# Substitutions in a nanobody against an archaeal (2Fe-2S)-binding protein

The surface this nanobody covers on its target, an archaeal (2Fe-2S)-binding protein, has two main parts. One is a loop carrying cysteines, a valine and a glutamate. The other is a helical stretch that presents a tyrosine and two methionines.

Target sequence: MAKVYIINDDKWVDVPDGENLGKLDGQSSILFACHEGVCGSCLSHIVEGKENLEEPSDYEKQMLEMMGASEDQRLLCITKIKGGEVKVKQ

Starting nanobody: EVQLVESGGGLVQAGGSLRLFCAASGFTISDYTMAWLRQAPGKRREWVALIESDGTIYYADSVKDRFTISRDNAKNTVSLQMNSLKPEDTAIYFCARFSPEEEILWGQGTQVTVSS

The predicted pose of the binder on its target:
Amino acid sequence: MAKVYIINDDKWVDVPDGENLGKLDGQSSILFACHEGVCGSCLSHIVEGKENLEEPSDYEKQMLEMMGASEDQRLLCITKIKGGEVKVKQ
Amino acid sequence: EVQLVESGGGLVQAGGSLRLFCAASGFTISDYTMAWLRQAPGKRREWVALIESDGTIYYADSVKDRFTISRDNAKNTVSLQMNSLKPEDTAIYFCARFSPEEEILWGQGTQVTVSS
């Protein structure tokens, strides 16, 4: 089980290893909408544990660049966690 | 070969309306998320409205209640009805097909200019 710390809520959420973090929808205050990386609602800062996330796909990279995202931001709805722990903030 | 072609752009006065069309060929639009995005001079391209394969629709806050996205599966087109236009809506408008598993497909864009 991977664990995601939601700084906004001061709580941990368990997710299966390899799972898409869109799974957090409804389990935290992190906003999700389209789940396809288009609308940017799930854009979040990766505060710790970036190495525990799969690298962004070419698709996600294009979307992040278009949005002007910071180096520490990911589109959680299309981000997979490999395992371990990650801390995120929206 | 897959292609998106936008049309319907032009010059319109503030408060006016305009309808954009996006014709798709080489694929079925109802299998994908289709979206309208826009790019104003000197700014990043931003999303405006999208319609998912299941028909779910989202709008950017700046256009909510003024713009309406729709699709016509029989004609394989996506449309954007733009009402109550403001000078801030001036941009090149792009139709796009999104899929995490395939390349993003972009149209060439159509210019919308809203004069005050």

Numbering runs sequentially along each chain, so it does not follow a standard antibody scheme. All structures here are computer predictions, and each effect reflects how the modelled interface scores rather than any measurement. Every step changes the nanobody and is compared with the baseline, meaning the best design up to that point.

## CDR1 and CDR2 on the cysteine loop

The first step is T33A, in CDR1, where the binder's Thr33 hydrogen-bonds to target Glu36. The variant is predicted to bind worse, and it has no reliably modelled position on the target. Alanine lacks a hydroxyl to offer the carboxylate, so that hydrogen bond probably helps locate the nanobody.

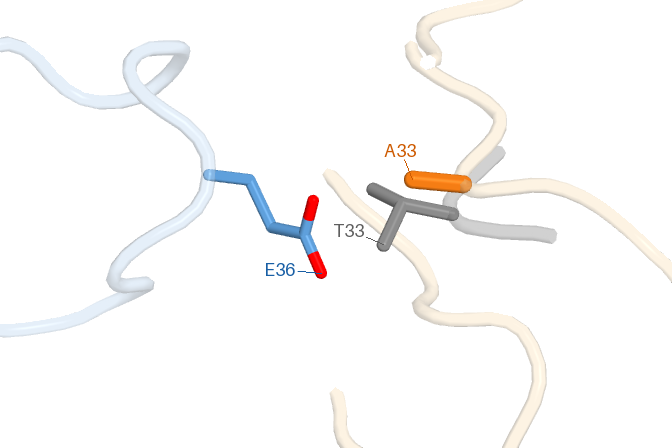
T33A beside target Glu36, with the old side chain in gray, the new one in orange and the target in blue, as in all the close-ups. Here and below, any dashes link polar atoms that lie close in one sampled model; only those that persist from model to model count as bonds in the text.

Next comes Y58T+E102N. In CDR2, Tyr58 hydrogen-bonds to the backbone of target Ala33 and lies against Ala33 and Cys34, while Glu102 in CDR3 only grazes target Tyr59. The pair scores below the baseline, again without a dependable bound structure. Threonine is much shorter than tyrosine, which is a plausible cause, but the two substitutions cannot be judged separately here.

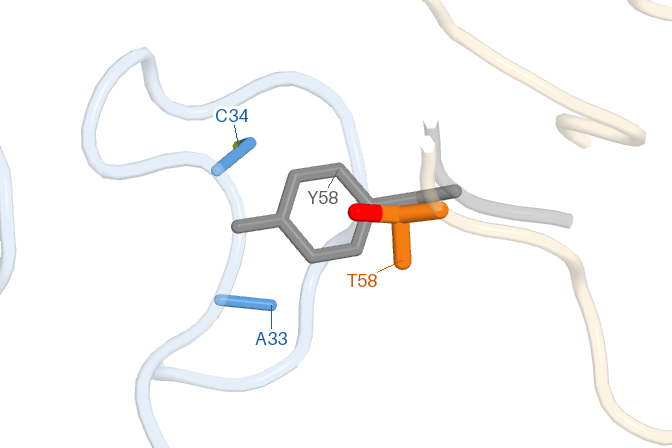
Y58T with target Ala33 and Cys34.

E52H changes a CDR2 glutamate that sits close to target Glu36, putting two negative charges together. Predicted affinity stays about the same. His52 rests against Glu36 and hydrogen-bonds to it, which looks like a more comfortable pairing, yet these contacts bring no clear gain.

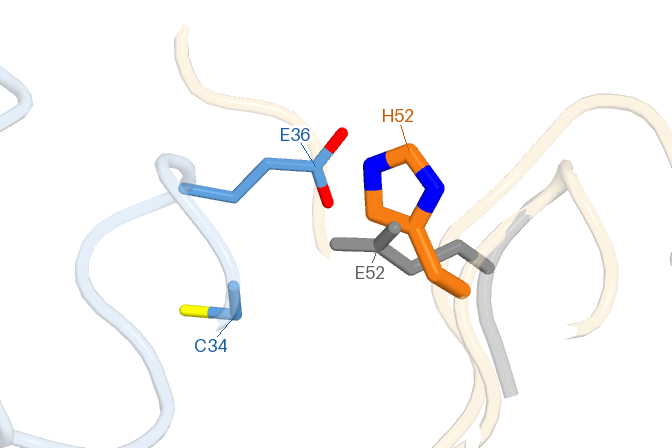
E52H near target Cys34 and Glu36.

E52K replaces the same glutamate, still facing Glu36 in the baseline, with lysine. This design is predicted to bind better and becomes the baseline. Lys52 lies along Glu36 and donates a hydrogen bond to the backbone of target Cys34. Since histidine also removes the like-charge pair without helping, the benefit probably comes from lysine's longer reach or its dependable positive charge. Histidine is mostly uncharged at neutral pH.

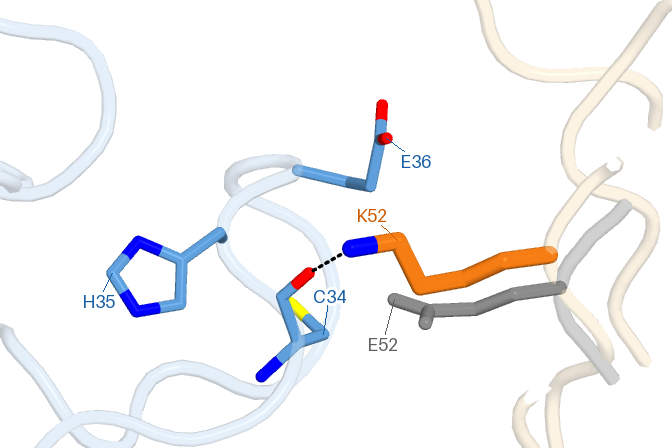
E52K with target Cys34, His35 and Glu36.

With Y58E, only the tyrosine that covers target Ala33 and Cys34 and bonds to the Ala33 backbone is changed. Predicted affinity decreases. Glu58 still touches Ala33, but the hydrogen bond and the Cys34 contact are gone. A charged glutamate cannot donate that bond and has no flat ring to lay on the loop, which likely explains the drop.

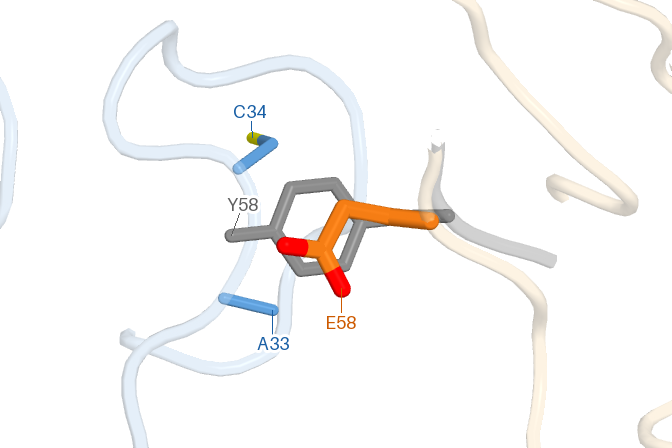
Y58E next to target Ala33 and Cys34.

## CDR3 between the loop and the helix

F98L alters a CDR3 residue that bridges both parts of the site, touching target Val38 in the loop and Tyr59 and Met63 in the helix. The result scores far above the baseline and is carried forward. Leu98 touches the same three residues, and the binder's Trp47 even loses its hydrogen bond to the backbone of target Cys39. The contacts alone do not explain so large a gain. One possibility is that a smaller, branched side chain fits this hydrophobic patch better than a rigid ring.

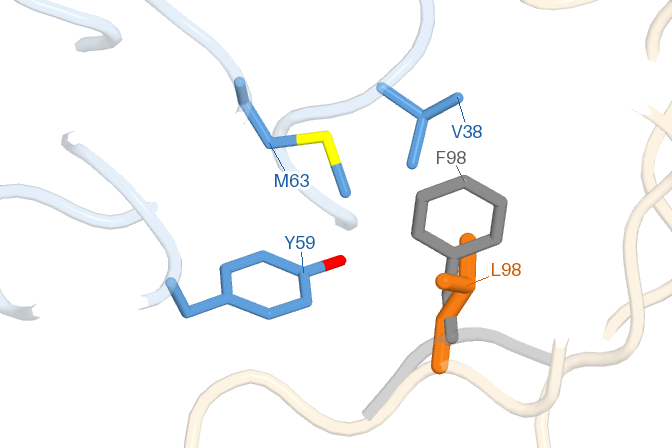
F98L among target Val38, Tyr59 and Met63.

In M34I+S99V, the binder's Met34 in CDR1 has no consistent contact with the target, and Ser99 in CDR3 just brushes target Tyr59. Predicted affinity increases, so both substitutions join the baseline.

Ile34 and Val99 engage the target no more than their predecessors, but their neighbors shift. The binder's Pro100 now meets target Glu36, and its Glu101 forms a salt bridge with target Lys80. Meanwhile, binder Leu50 loses target Val38, and binder Ile104 loses target Gln62. Beta-branched residues restrict the backbone, so the pair may work by shaping the binding loops, though neither can be credited alone.

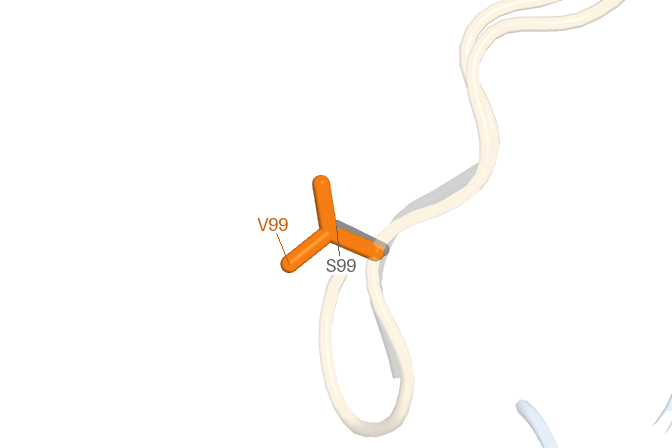
S99V, with no target residue near enough to be drawn.

P100V swaps out the CDR3 proline that rests on target Glu36, Tyr59 and Ile78. The variant scores level with the baseline, which keeps proline. Val100 touches the same three residues. Trp47 regains its bond to target Cys39, while the Glu101 salt bridge and Leu98's contact with Tyr59 disappear. A compact nonpolar side chain seems sufficient here, even without proline's ring.

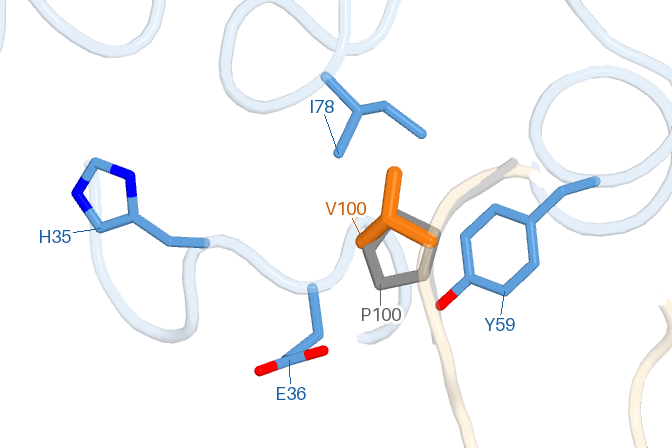
P100V with target His35, Glu36, Tyr59 and Ile78.

## The residues around target Cys34

L50Q puts an amide in place of the CDR2 leucine that sits against target Cys34. The design is predicted to bind worse. Gln50 makes a hydrogen bond to target Glu36 but gives up the Cys34 contact. Nonpolar cover for the cysteine appears to be worth more than another polar partner for the glutamate.

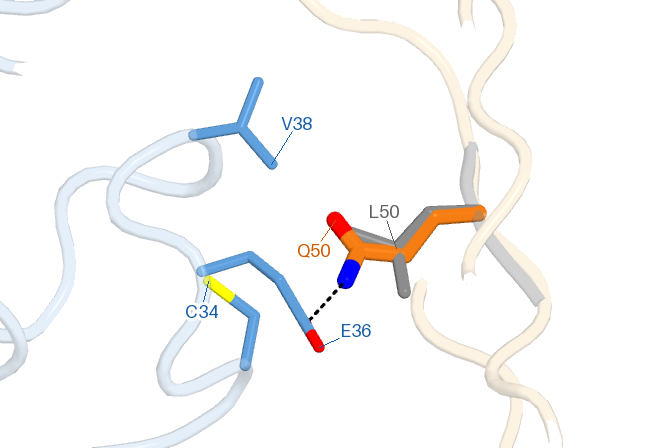
L50Q near target Cys34, Glu36 and Val38.

The following step is K52E+Y58H. By now Lys52 forms a salt bridge with target Glu36 as well as lying along it and bonding to the Cys34 backbone, and Tyr58 keeps its hold on Ala33 and Cys34. Predicted affinity decreases sharply, and no trustworthy complex emerges. Glutamate would bring back the like-charge pair, and histidine may be too short to make tyrosine's hydrogen bond. Earlier single substitutions make both explanations plausible, but their shares are unknown.

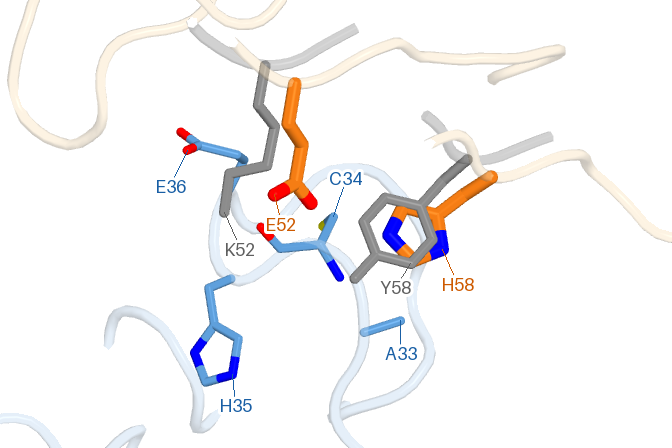
K52E+Y58H with target Ala33, Cys34, His35 and Glu36.

L50W places a large aromatic side chain where leucine meets target Cys34. It scores far below the baseline, and its placement on the target is uncertain. Tryptophan is hydrophobic too, so the likely trouble is finding room for its two rings against the loop.

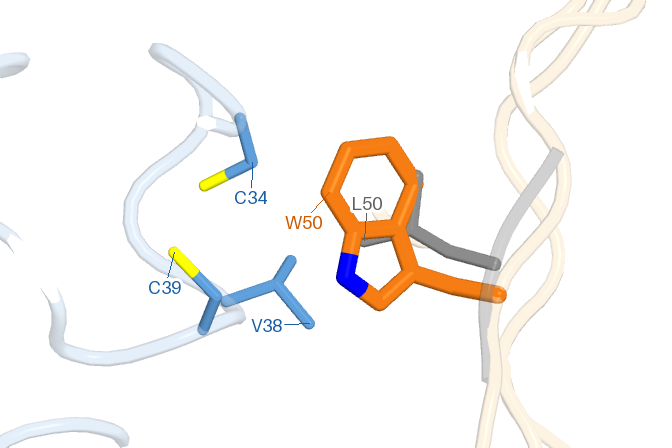
L50W beside target Cys34, Val38 and Cys39.

T33I+Y58V changes two hydroxyl-bearing residues. The binder's Thr33 touches and hydrogen-bonds to target Glu36, and its Tyr58 bonds to the target Ala33 backbone while covering Ala33 and Cys34. This combination is predicted to bind much worse, with no convincing binding mode. Neither new side chain can form a hydrogen bond. That fits the earlier losses at both positions, although this step isolates neither.

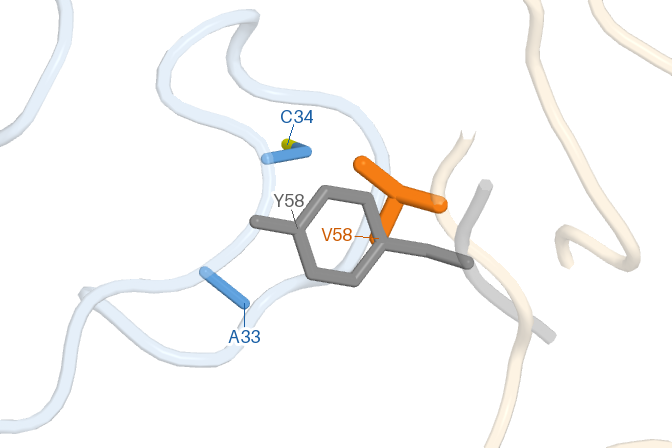
Y58V with target Ala33 and Cys34.

## The nonpolar contacts on either side of target Val38

L98A trims the leucine spanning target Val38, Tyr59 and Met63 down to a methyl group. Predicted affinity decreases a great deal. Ala98 reaches only Tyr59, and the surrounding contacts rearrange. The binder's Leu50, Ile104 and Trp106 pick up target Val38, Met63 and Met66 respectively, while Arg44 loses Met66, Pro100 loses Ile78 and the Glu101 salt bridge breaks. The neighbors apparently cannot make up for an underfilled center.

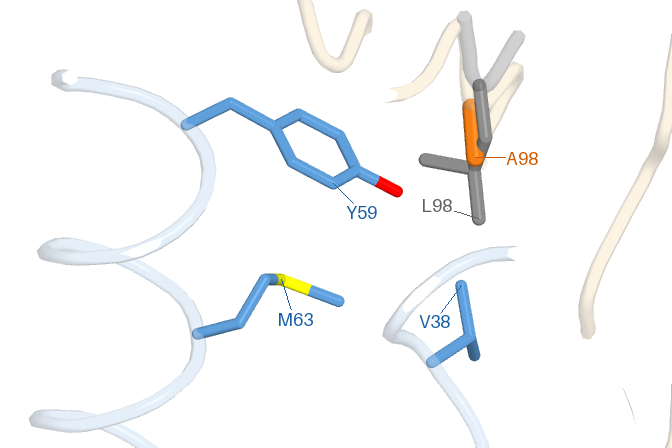
L98A with target Val38, Tyr59 and Met63.

L98F returns the starting phenylalanine to the spot where leucine touches those same three target residues. The reversion scores below the baseline. Phe98 keeps all three contacts, and the binder's Trp47 bond to Cys39, Leu50 contact with Val38 and Trp106 contact with Met66 come back. However, Lys52 loses its salt bridge, Trp47 leaves Val38 and Arg44 leaves Met66. The ring may seat the whole nanobody a little differently, and leucine is now favored over it in two backgrounds.

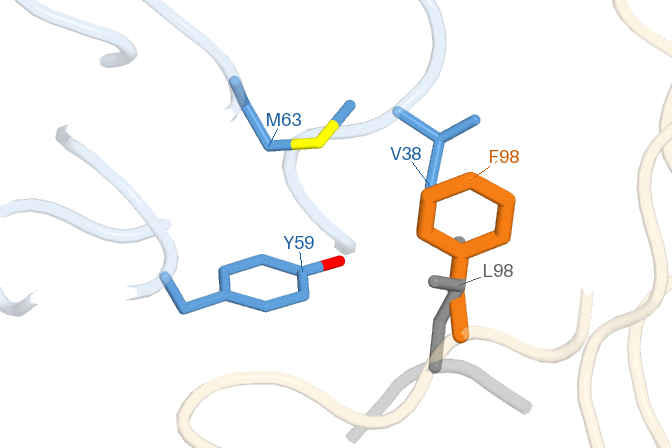
L98F against target Val38, Tyr59 and Met63.

With L50K, the leucine on target Cys34 becomes a positively charged residue. The variant is predicted to bind far worse and cannot be placed on the target with confidence. Although target Glu36 is nearby, a charge here probably ends up partly buried against nonpolar surface. Together with glutamine and tryptophan, this suggests that position 50 needs both moderate size and hydrophobicity.

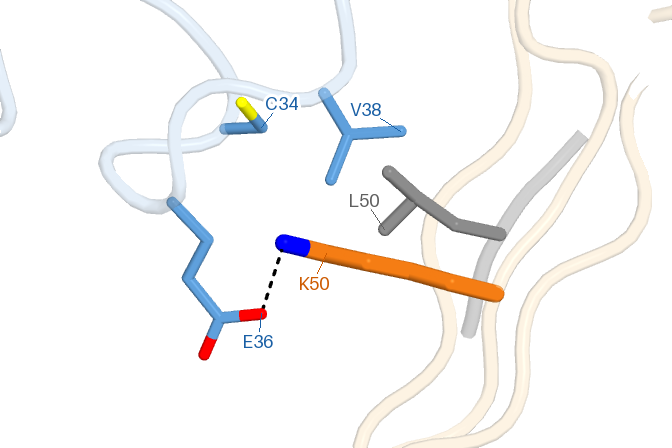
L50K near target Cys34, Glu36 and Val38.

L98K makes the same exchange at the leucine that contacts target Val38, Tyr59 and Met63. The design scores far below the baseline, leaving no reliable structure to inspect. Lysine has enough length for the site, but stripping water from its charged tip among these largely nonpolar side chains is likely to be costly.

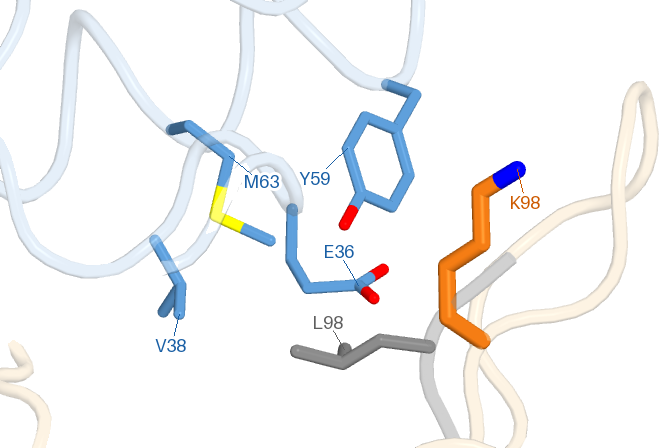
L98K laid onto the earlier design's pose, with target Glu36, Val38, Tyr59 and Met63.

## CDR3 around target Tyr59

I104L moves the branch point of a CDR3 side chain that leans on target Tyr59. Predicted affinity decreases. Leu104 reaches more of the helix, touching Tyr59, Gln62 and Met63, but the binder's Leu98 loses Met63 and Pro100 loses Ile78. The new leucine may compete with Leu98 for space, so extra contacts at one position need not improve the whole interface.

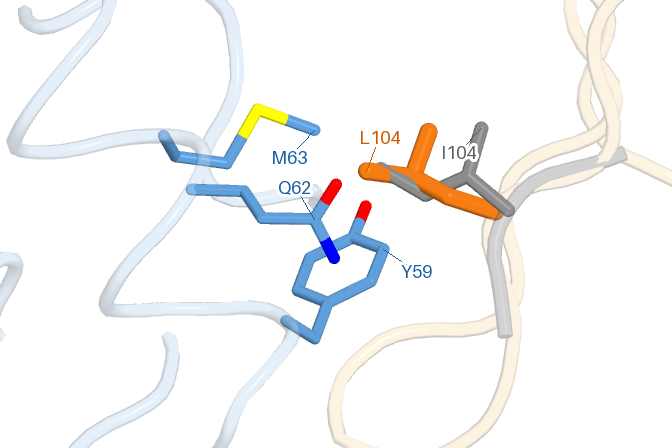
I104L with target Tyr59, Gln62 and Met63.

Y58W+P100M enlarges two residues: Tyr58, which covers target Ala33 and Cys34 and bonds to the Ala33 backbone, and Pro100, which touches target Glu36, Tyr59 and Ile78. The pair is predicted to bind much worse.

Met100 keeps proline's partners, whereas Trp58 lies on Cys34, Val38 and Cys39 without the hydrogen bond. The framework contacts shift too. The binder's Trp47 gains target Met63 and Met66, Leu37 and Arg44 lose Met66, and Arg44 no longer bonds to the backbone of target Glu65. This suggests that the nanobody has moved on its target, and either substitution could contribute.

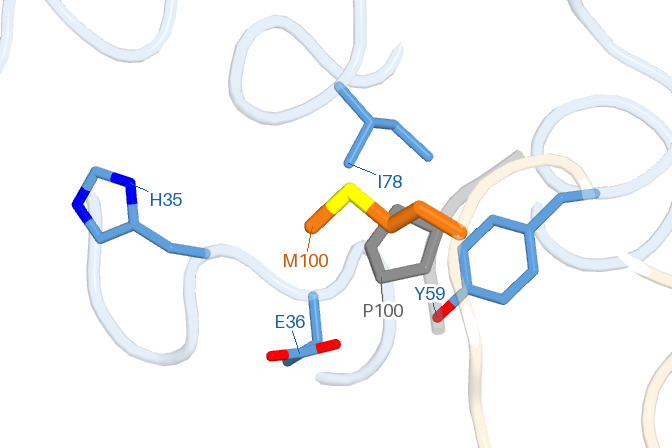
P100M with target His35, Glu36, Tyr59 and Ile78.

V99I adds one carbon to the valine that only skims target Tyr59. Predicted affinity is essentially unchanged, and valine stays. Ile99 is just as peripheral, and the return of the Trp47 bond to target Cys39 brings no clear benefit. Either beta-branched residue seems to serve here.

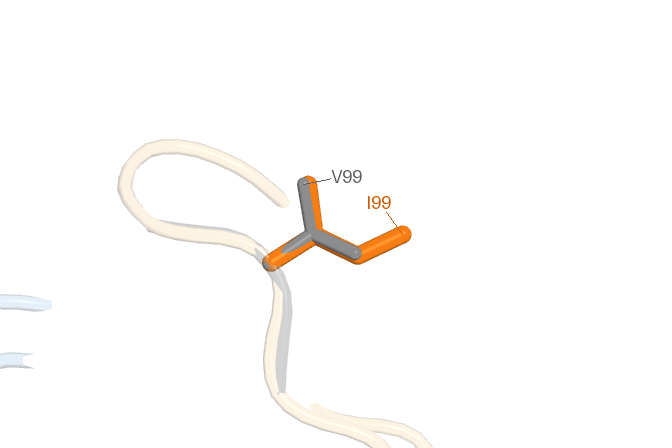
V99I, with no target residue close enough to appear.

## The interface as a whole

The best design overall carries M34I+E52K+F98L+S99V. It is predicted to bind far better than the starting nanobody, and its interface is modelled with confidence.

Final nanobody: EVQLVESGGGLVQAGGSLRLFCAASGFTISDYTIAWLRQAPGKRREWVALIKSDGTIYYADSVKDRFTISRDNAKNTVSLQMNSLKPEDTAIYFCARLVPEEEILWGQGTQVTVSS

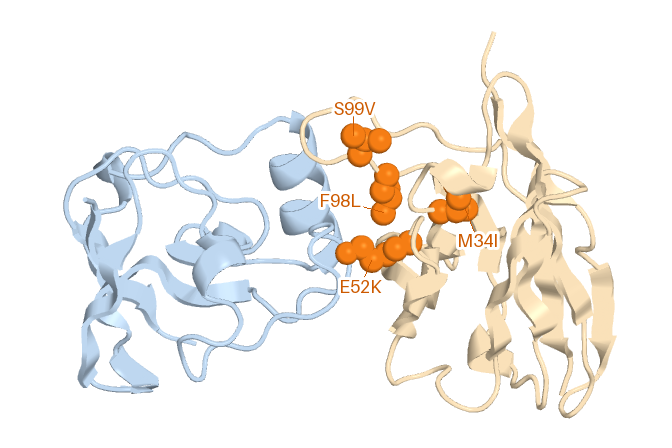
The final complex, with the target in pale blue, the binder in pale orange and the side chains that differ from the start as orange spheres.

On the target's cysteine loop, the predictions favor a few well-placed hydrogen-bond donors. The binder's Thr33 offers a hydroxyl to Glu36, and Lys52 pairs with that glutamate while bonding to the Cys34 backbone. Tyr58 supplies both a ring and a hydrogen bond to the Ala33 backbone, and every design that replaces it scores lower. Among these polar contacts, position 50 prefers a medium-sized hydrophobic side chain, with leucine on Cys34.

Between the loop and the helix, the predictions favor leucine at binder position 98, spanning target Val38, Tyr59 and Met63. Around it, they prefer isoleucine to leucine at 104 and accept proline or valine at 100. Ile34 and Val99 help as a pair, probably indirectly. Binder framework residues Leu37, Arg44 and Arg45 cover target Met66, and Trp47 covers Val38 and Cys39, but none is tested by substitution. The Glu101 salt bridge to target Lys80 can be lost with little predicted effect.

The modelled results argue against an acid at 52 or 58, removing the hydroxyl at 33, and lysine at 50 or 98. They also disfavor polar or bulky residues at 50, and a residue at 98 as small as alanine or as large as phenylalanine.